Target, the bacterial ribosome maturation factor RimM: MTEPVKESAERIVLGKVLAPFGLQGWVKVHSESRPITDIGRYRVWQLKQKNVWVDVRVKSFKTQGKGLIAKLEGVNDCNQAEALAGVEIAVTPSQLPALAHGDFYWRDLIGLRVFTTDGVDLGIVDHLMETGANDVLVICGERERLVPFIMDQFVLAVDLAGRRITVDWDPDFE

Starting design, a 68-residue helical minibinder: MSEFEREARRISREVLERHAGEFASDNLEEALRQVEARYGRELSDEEEGTVLFAFLAEHREYRRRARQ

Predicted starting complex, target first:
């Protein structure tokens, strides 16, 4: 028996659609996330339309000036975008921990303690850097260390429940 | 190896030599800035990735030499 109680009944509201942006169906977004851009890292949003939560795939998300805009699947012109004005944006708790292997939110990695395969404590993930297609863990301990966040190459395990990351990294040669 | 990758390696080596071989965020950012200056433009995502791995490769080479 799987977990039937965790399905669509529980939602985390992250913000709302404000208004159309442009003529091609982009929407302006208000985010309650911290940082405000975090709302855009979810691939699927639930939108409350006519009292029903509907899954909508986020095709693109970016900053535009001082605001946030998103391109949603199925929203292709200004009239469709206008119909979404004021609509709440949410995710379910299951969206957060159910990412594919190697796909982790930055906020879930920050604060985790990092150990080598030999058990050497390197410190805590202070933040991440994005370098092109790769994220890099910035680890603060006795000294700052960088480990590219690449599963099965440098990062061998991420244990969110145990709040630790195991890396294949030689602390004596950094 | 492409010309870009060769330059990324050369610049990374120079940065690492100035900083005792440390693979650290400030040093990686310095290497990225110097590659951008070399080419007079912002780097693409692919190019930034190339610099990251060039920096790692040069860091490992520095460690190997220091152990000998």

The site on RimM combines strand residues, including M129, T131, V136, E144, L146 and P148, with loops carrying G132, R143, I150, F154, W169 and the acidic, aromatic tail from D170 to E174. The binder faces it with helices 2 and 3 and the loop leading into helix 2. All mutations are in the binder, and any residue numbered above 68 is the target's. Every structure and every change in binding described here is a computed prediction, and none has been checked by experiment.

The first candidate is D45Q, which removes the charge from a helix 3 aspartate resting against the target's G132. By the score it is level with the starting sequence, which remains the working design. The model cannot place the variant with confidence, so its contacts are unknown, but the tie suggests that the charge matters little.

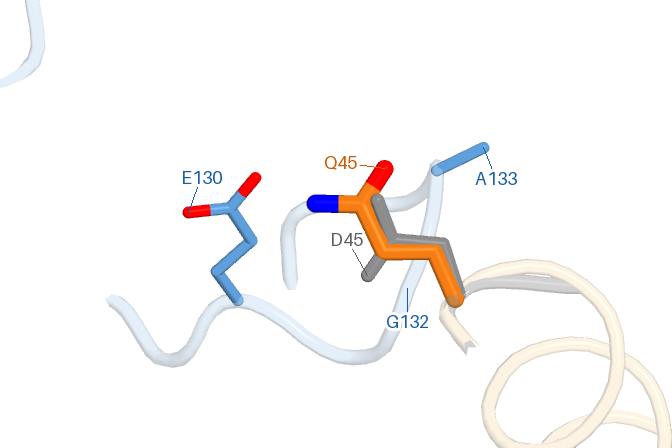
D45Q near target E130, G132 and A133, with the variant laid onto the earlier pose, the old side chain gray, the new one orange and target residues blue. Here and below, any dashes link polar atoms that lie close in one sampled model; some don't hold up in repeat predictions, and the text doesn't count them.

L56F enlarges a helix 3 leucine that lies against the target's F154 and W169. This candidate is inferior by the score and is dropped. No reliable binding position emerges. A ring might seem a natural partner for two aromatics, but the space may be too tight for something so broad and rigid.

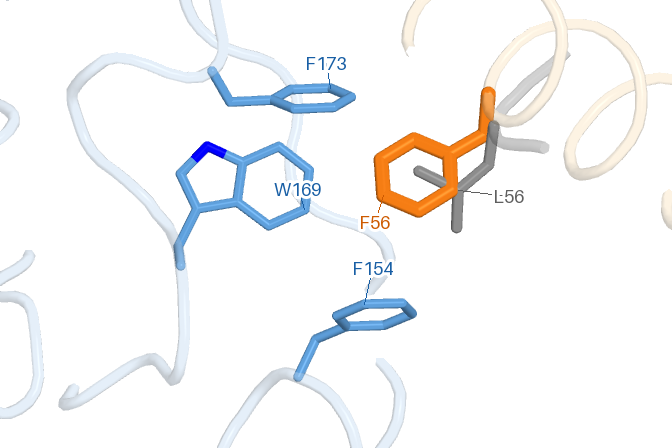
L56F with target F154, W169 and F173.

Further along helix 3, R63 touches the target's F173, and R63M trades it for an uncharged chain of similar reach. The score is essentially unchanged, so arginine stays. Methionine meets the same ring, which suggests that this contact needs no positive charge.

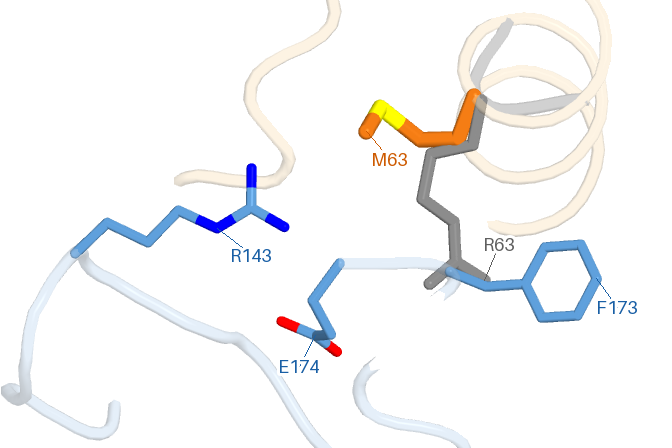
R63M with target R143, F173 and E174, the old binder laid onto the new pose.

R63Q replaces the same F173 contact residue with a shorter, polar amide. The result is a tie, and the mutation is not kept. Glutamine only grazes the target's R143. Elsewhere, binder A24 gains a backbone hydrogen bond to E144, A24 and F55 both reach L146, and the F23 contact with L146 and the L56 contact with W169 disappear. These gains and losses may simply cancel.

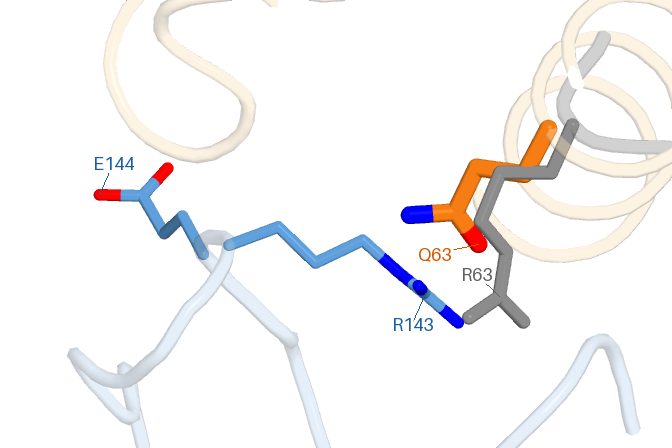
R63Q with target R143 and E144, the old binder laid onto the new pose.

L52, on helix 3, sits against T131 and V136 in the target's strands. L52S makes it small and polar, and the score marks it inferior. Its placement on RimM is uncertain. Serine probably leaves uncovered a largely nonpolar patch that leucine fits well, so leucine is retained.

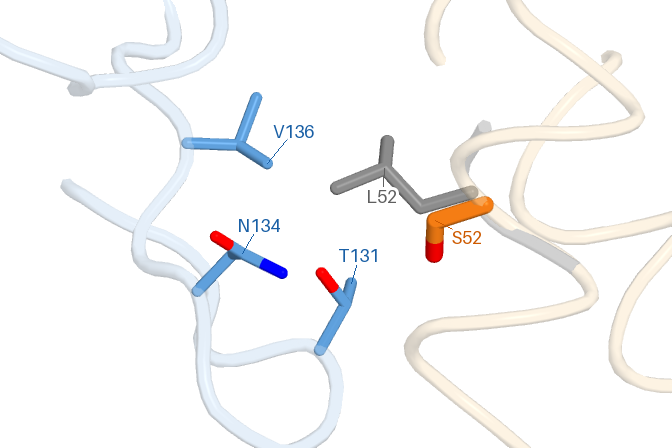
L52S with target T131, N134 and V136, the variant laid onto the earlier pose.

A66Q lengthens a residue near the end of helix 3 that has no consistent contact with RimM. The score does not separate it from the working design, and it is set aside. Glutamine finds no lasting partner either, as expected if the position lies outside the interface.

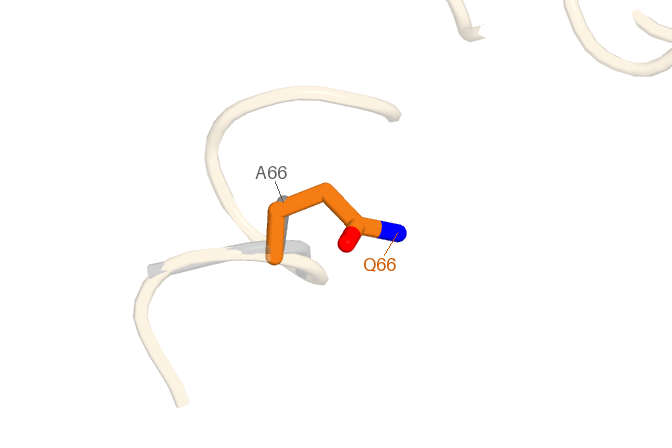
A66Q, the old binder laid onto the new pose, with no target residue near enough to draw.

F53I swaps a helix 3 ring, nestled against the target's I150 and F154, for a smaller branched side chain. The candidate comes out inferior and is discarded. With no dependable model of the complex, the reason is a guess: isoleucine is hydrophobic too, but may lack the reach and flat face that suit this spot.

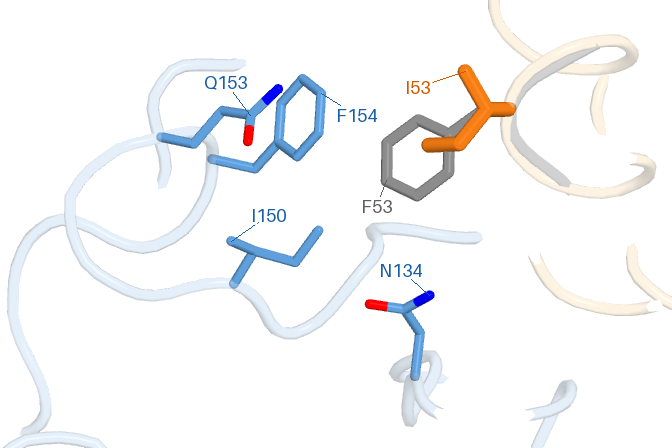
F53I with target N134, I150, Q153 and F154, the variant laid onto the earlier pose.

In the loop before helix 2, F23 leans on the target's L146 and W169. F23M substitutes a slimmer, flexible side chain. It is far superior by the score and becomes the working design. Methionine keeps L146, leaves W169 and reaches R145 and E174, while binder L56 gains contact with P148. One reading is that the bulky ring hinders the binder from settling onto the strands.

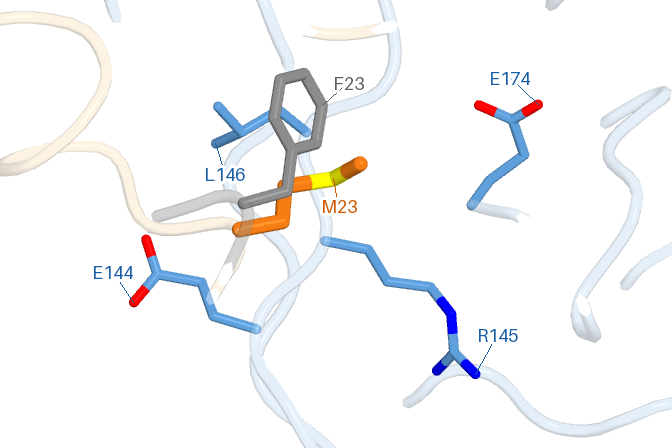
F23M with target E144, R145, L146 and E174, the old binder laid onto the new pose.

M23P then puts proline in place of that methionine, which contacts R145, L146 and E174. The score finds it superior, so P23 is carried forward. Proline itself only brushes E144, but neighboring A24 gains a backbone hydrogen bond to E144 and a contact with L146, and R63 reaches the target's R143. Proline restricts the backbone and may steady the start of helix 2. The A24 contacts also appear with R63Q without a net benefit, so they may not be the whole explanation.

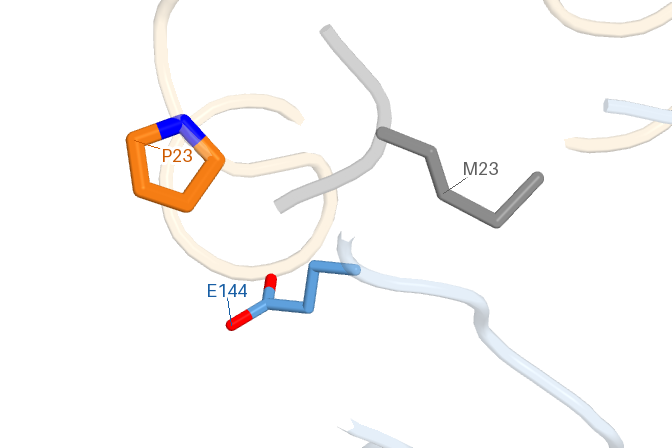
M23P with target E144, the old binder laid onto the new pose.

A24I adds bulk at the start of helix 2, where alanine bonds to E144 through the backbone and touches L146. It is on a par with the working design and is not adopted. Isoleucine preserves both interactions. Binder R67 gains a hydrogen bond to the backbone of D172, while F55 loses L146. Extra hydrophobic bulk alone is apparently not enough here.

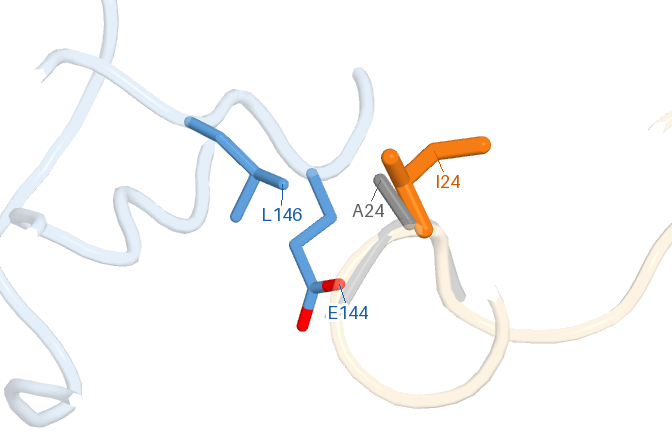
A24I with target E144 and L146.

L56 now rests on the target's P148, and L56H replaces it with a polar ring. By the score this is far inferior, and it is rejected. The model finds no convincing arrangement for the pair. Histidine may share phenylalanine's awkward shape here, while also bringing nitrogens that need hydrogen-bond partners into nonpolar surroundings.

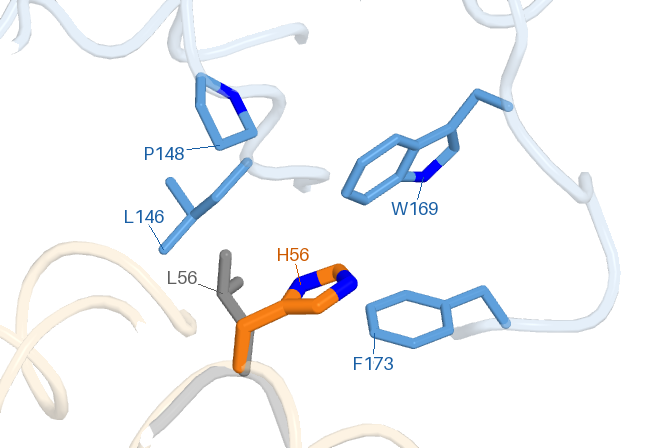
L56H with target L146, P148, W169 and F173, the variant laid onto the earlier pose.

R60, on helix 3, lies along the target's F173. R60Y offers an aromatic side chain instead and proves inferior, so arginine remains. Tyrosine still touches F173, and binder E48 gains a contact with G132, so the contacts do not account for the decline. Possibly a positive charge suits the acidic tail around that ring better.

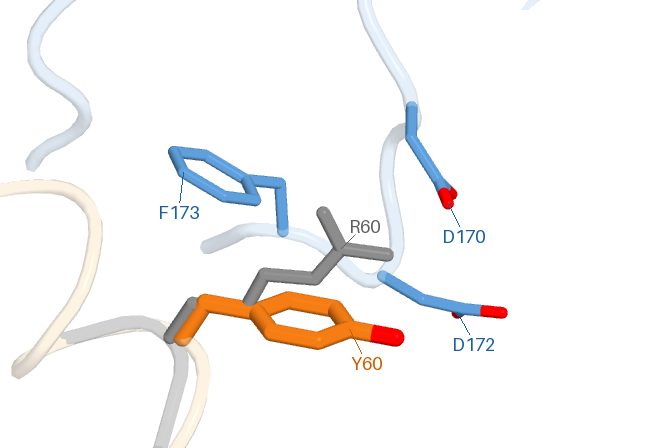
R60Y with target D170, D172 and F173.

L52I exchanges the leucine against T131 and V136 for its isomer. The candidate is far inferior by the score and goes no further. It cannot be positioned reliably on the target. Isoleucine branches closer to the backbone, which changes its shape and suits a helix less well. Together with the serine result, this suggests that the position needs leucine's particular fit as well as its nonpolar character.

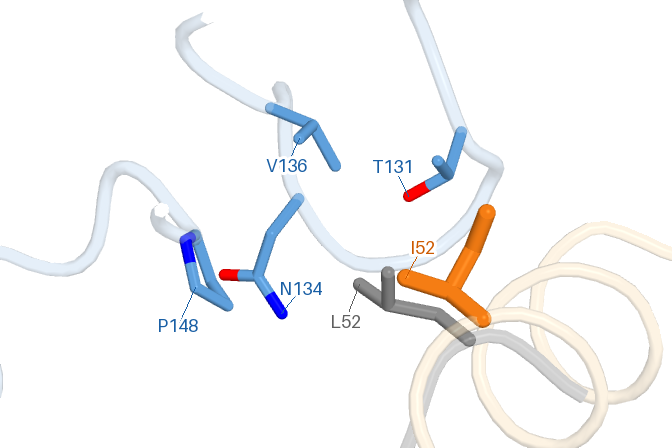
L52I with target T131, N134, V136 and P148.

F53W enlarges the ring that, in the working design, contacts the target's P148 and F154. It scores as inferior and is left behind. Tryptophan keeps both partners, binder E29 gains a hydrogen bond to the target's S60, and L56 reaches L146. Those contacts do not explain the loss. Since isoleucine also falls short, phenylalanine may simply be the best match in size and shape.

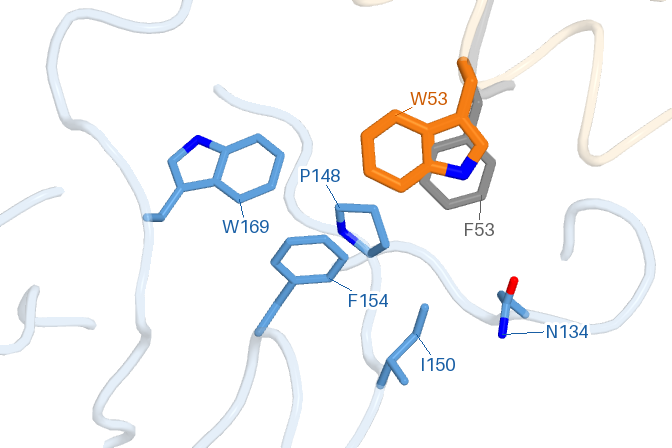
F53W with target N134, P148, I150, F154 and W169.

L56A trims the leucine on P148 to a methyl group. The score rates it far inferior, and leucine stays. The binding position again becomes uncertain. Alanine favors helices, so a gap in the interface is a likelier cause than a damaged helix. With both rings also inferior, a medium-sized aliphatic side chain looks best suited here.

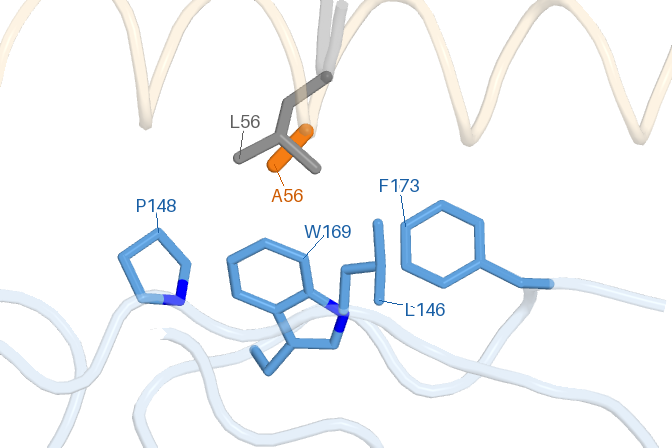
L56A with target L146, P148, W169 and F173.

R63 now touches R143 and E174 and hydrogen-bonds to the backbone of E174, with its positive charge close to that of R143. R63N makes it short and neutral. The candidate is neither superior nor inferior, leaving the working design as it is. Asparagine retains only the contact with E174. Relief from charge repulsion may offset the lost interactions, or the position may just contribute little, as the methionine and glutamine ties suggest.

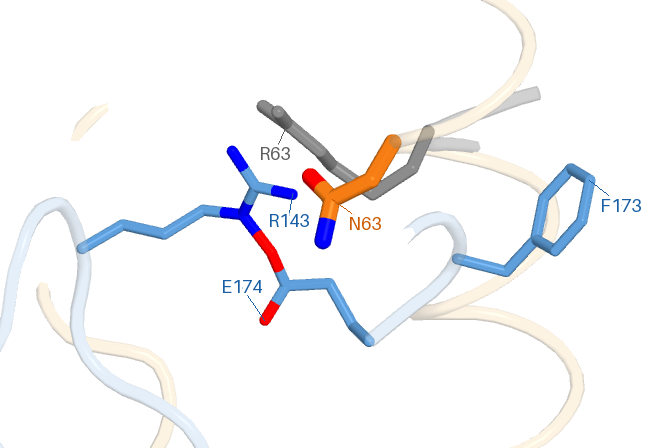
R63N with target R143, F173 and E174.

A24L places leucine at the alanine that bonds to E144 through the backbone and touches L146. This candidate is far superior by the score and takes over as the working design. Both interactions persist. Binder E48 gains a contact with G132, R63 hydrogen-bonds to the backbone of D172, and F55 loses L146. Isoleucine has the same direct partners yet only ties, so contacts alone do not explain the difference. Leucine's more distant branch point may cover L146 better while sitting more comfortably in the helix.

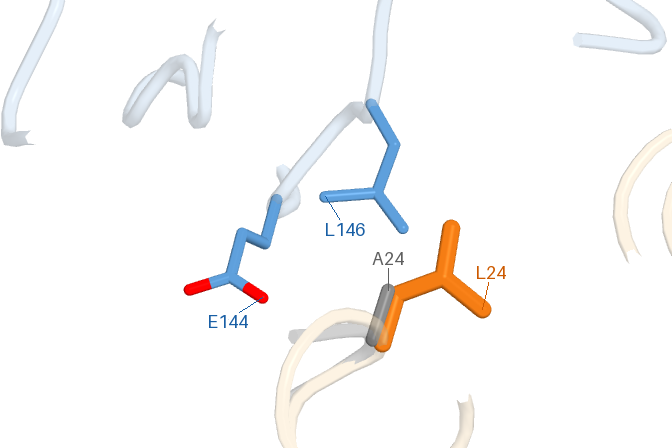
A24L with target E144 and L146.

In this working design, R60 lies against F173 and E174 and forms a salt bridge with E174. R60A removes most of the side chain. The outcome is far inferior by the score, so R60 is kept. Alanine still touches F173, and L56 now does too, but the salt bridge is gone. Binder R63 and R64 both lose F173, and R63 loses its bond to D172. Arginine's length and charge probably help hold the target's tail against helix 3, which would also fit the tyrosine result.

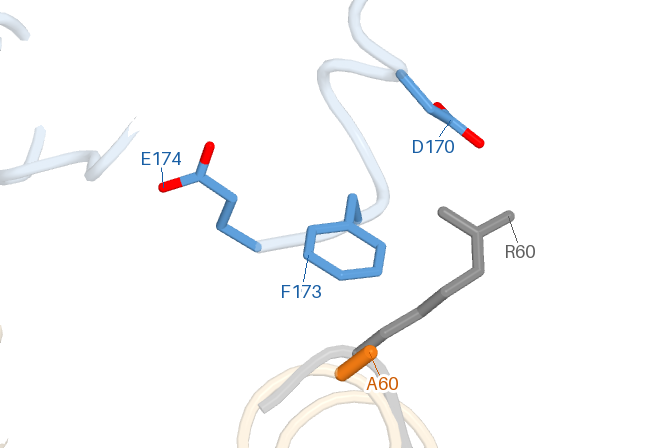
R60A with target D170, F173 and E174.

The best design overall is F23P+A24L, reached through F23M, M23P and A24L. It is far superior to the start by the score, and its interface is predicted with confidence.

Final sequence: MSEFEREARRISREVLERHAGEPLSDNLEEALRQVEARYGRELSDEEEGTVLFAFLAEHREYRRRARQ

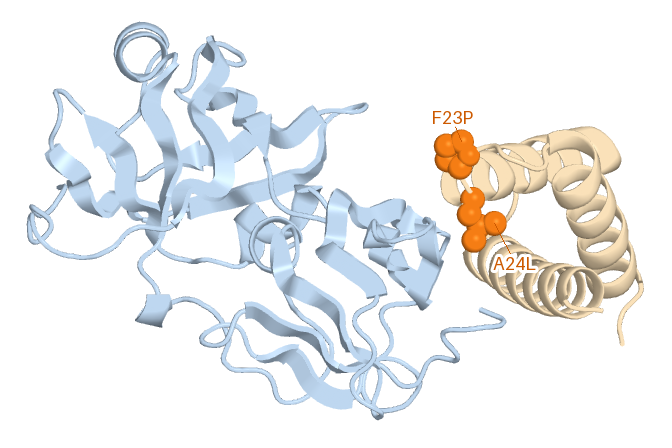
The final complex, with the target pale blue, the binder pale orange and the side chains that differ from the start as orange spheres.

For this site, the predictions favor a closely fitted hydrophobic center on helix 3: leucine at 52 against the target's V136 and P148, phenylalanine at 53 against P148 and F154, and leucine at 56 against P148. Every replacement tried there is inferior, so avoid shrinking these residues, making them polar, moving the branch point at 52 or adding ring bulk at 53 or 56.

At the entry to helix 2, they favor proline at 23 over methionine or phenylalanine, followed by leucine at 24, which meets L146 and bonds to E144 through the backbone. Isoleucine is no substitute for that leucine. Binder S25 also hydrogen-bonds to E144, and L28 and E29 cover M129, although none of these is tested by mutation.

Against the target's tail, the predictions favor arginine at 60, long enough to lie along F173 and charged to pair with E174. Avoid alanine or tyrosine there. Positions 45, 63 and 66 tolerate the substitutions tried but gain nothing from them.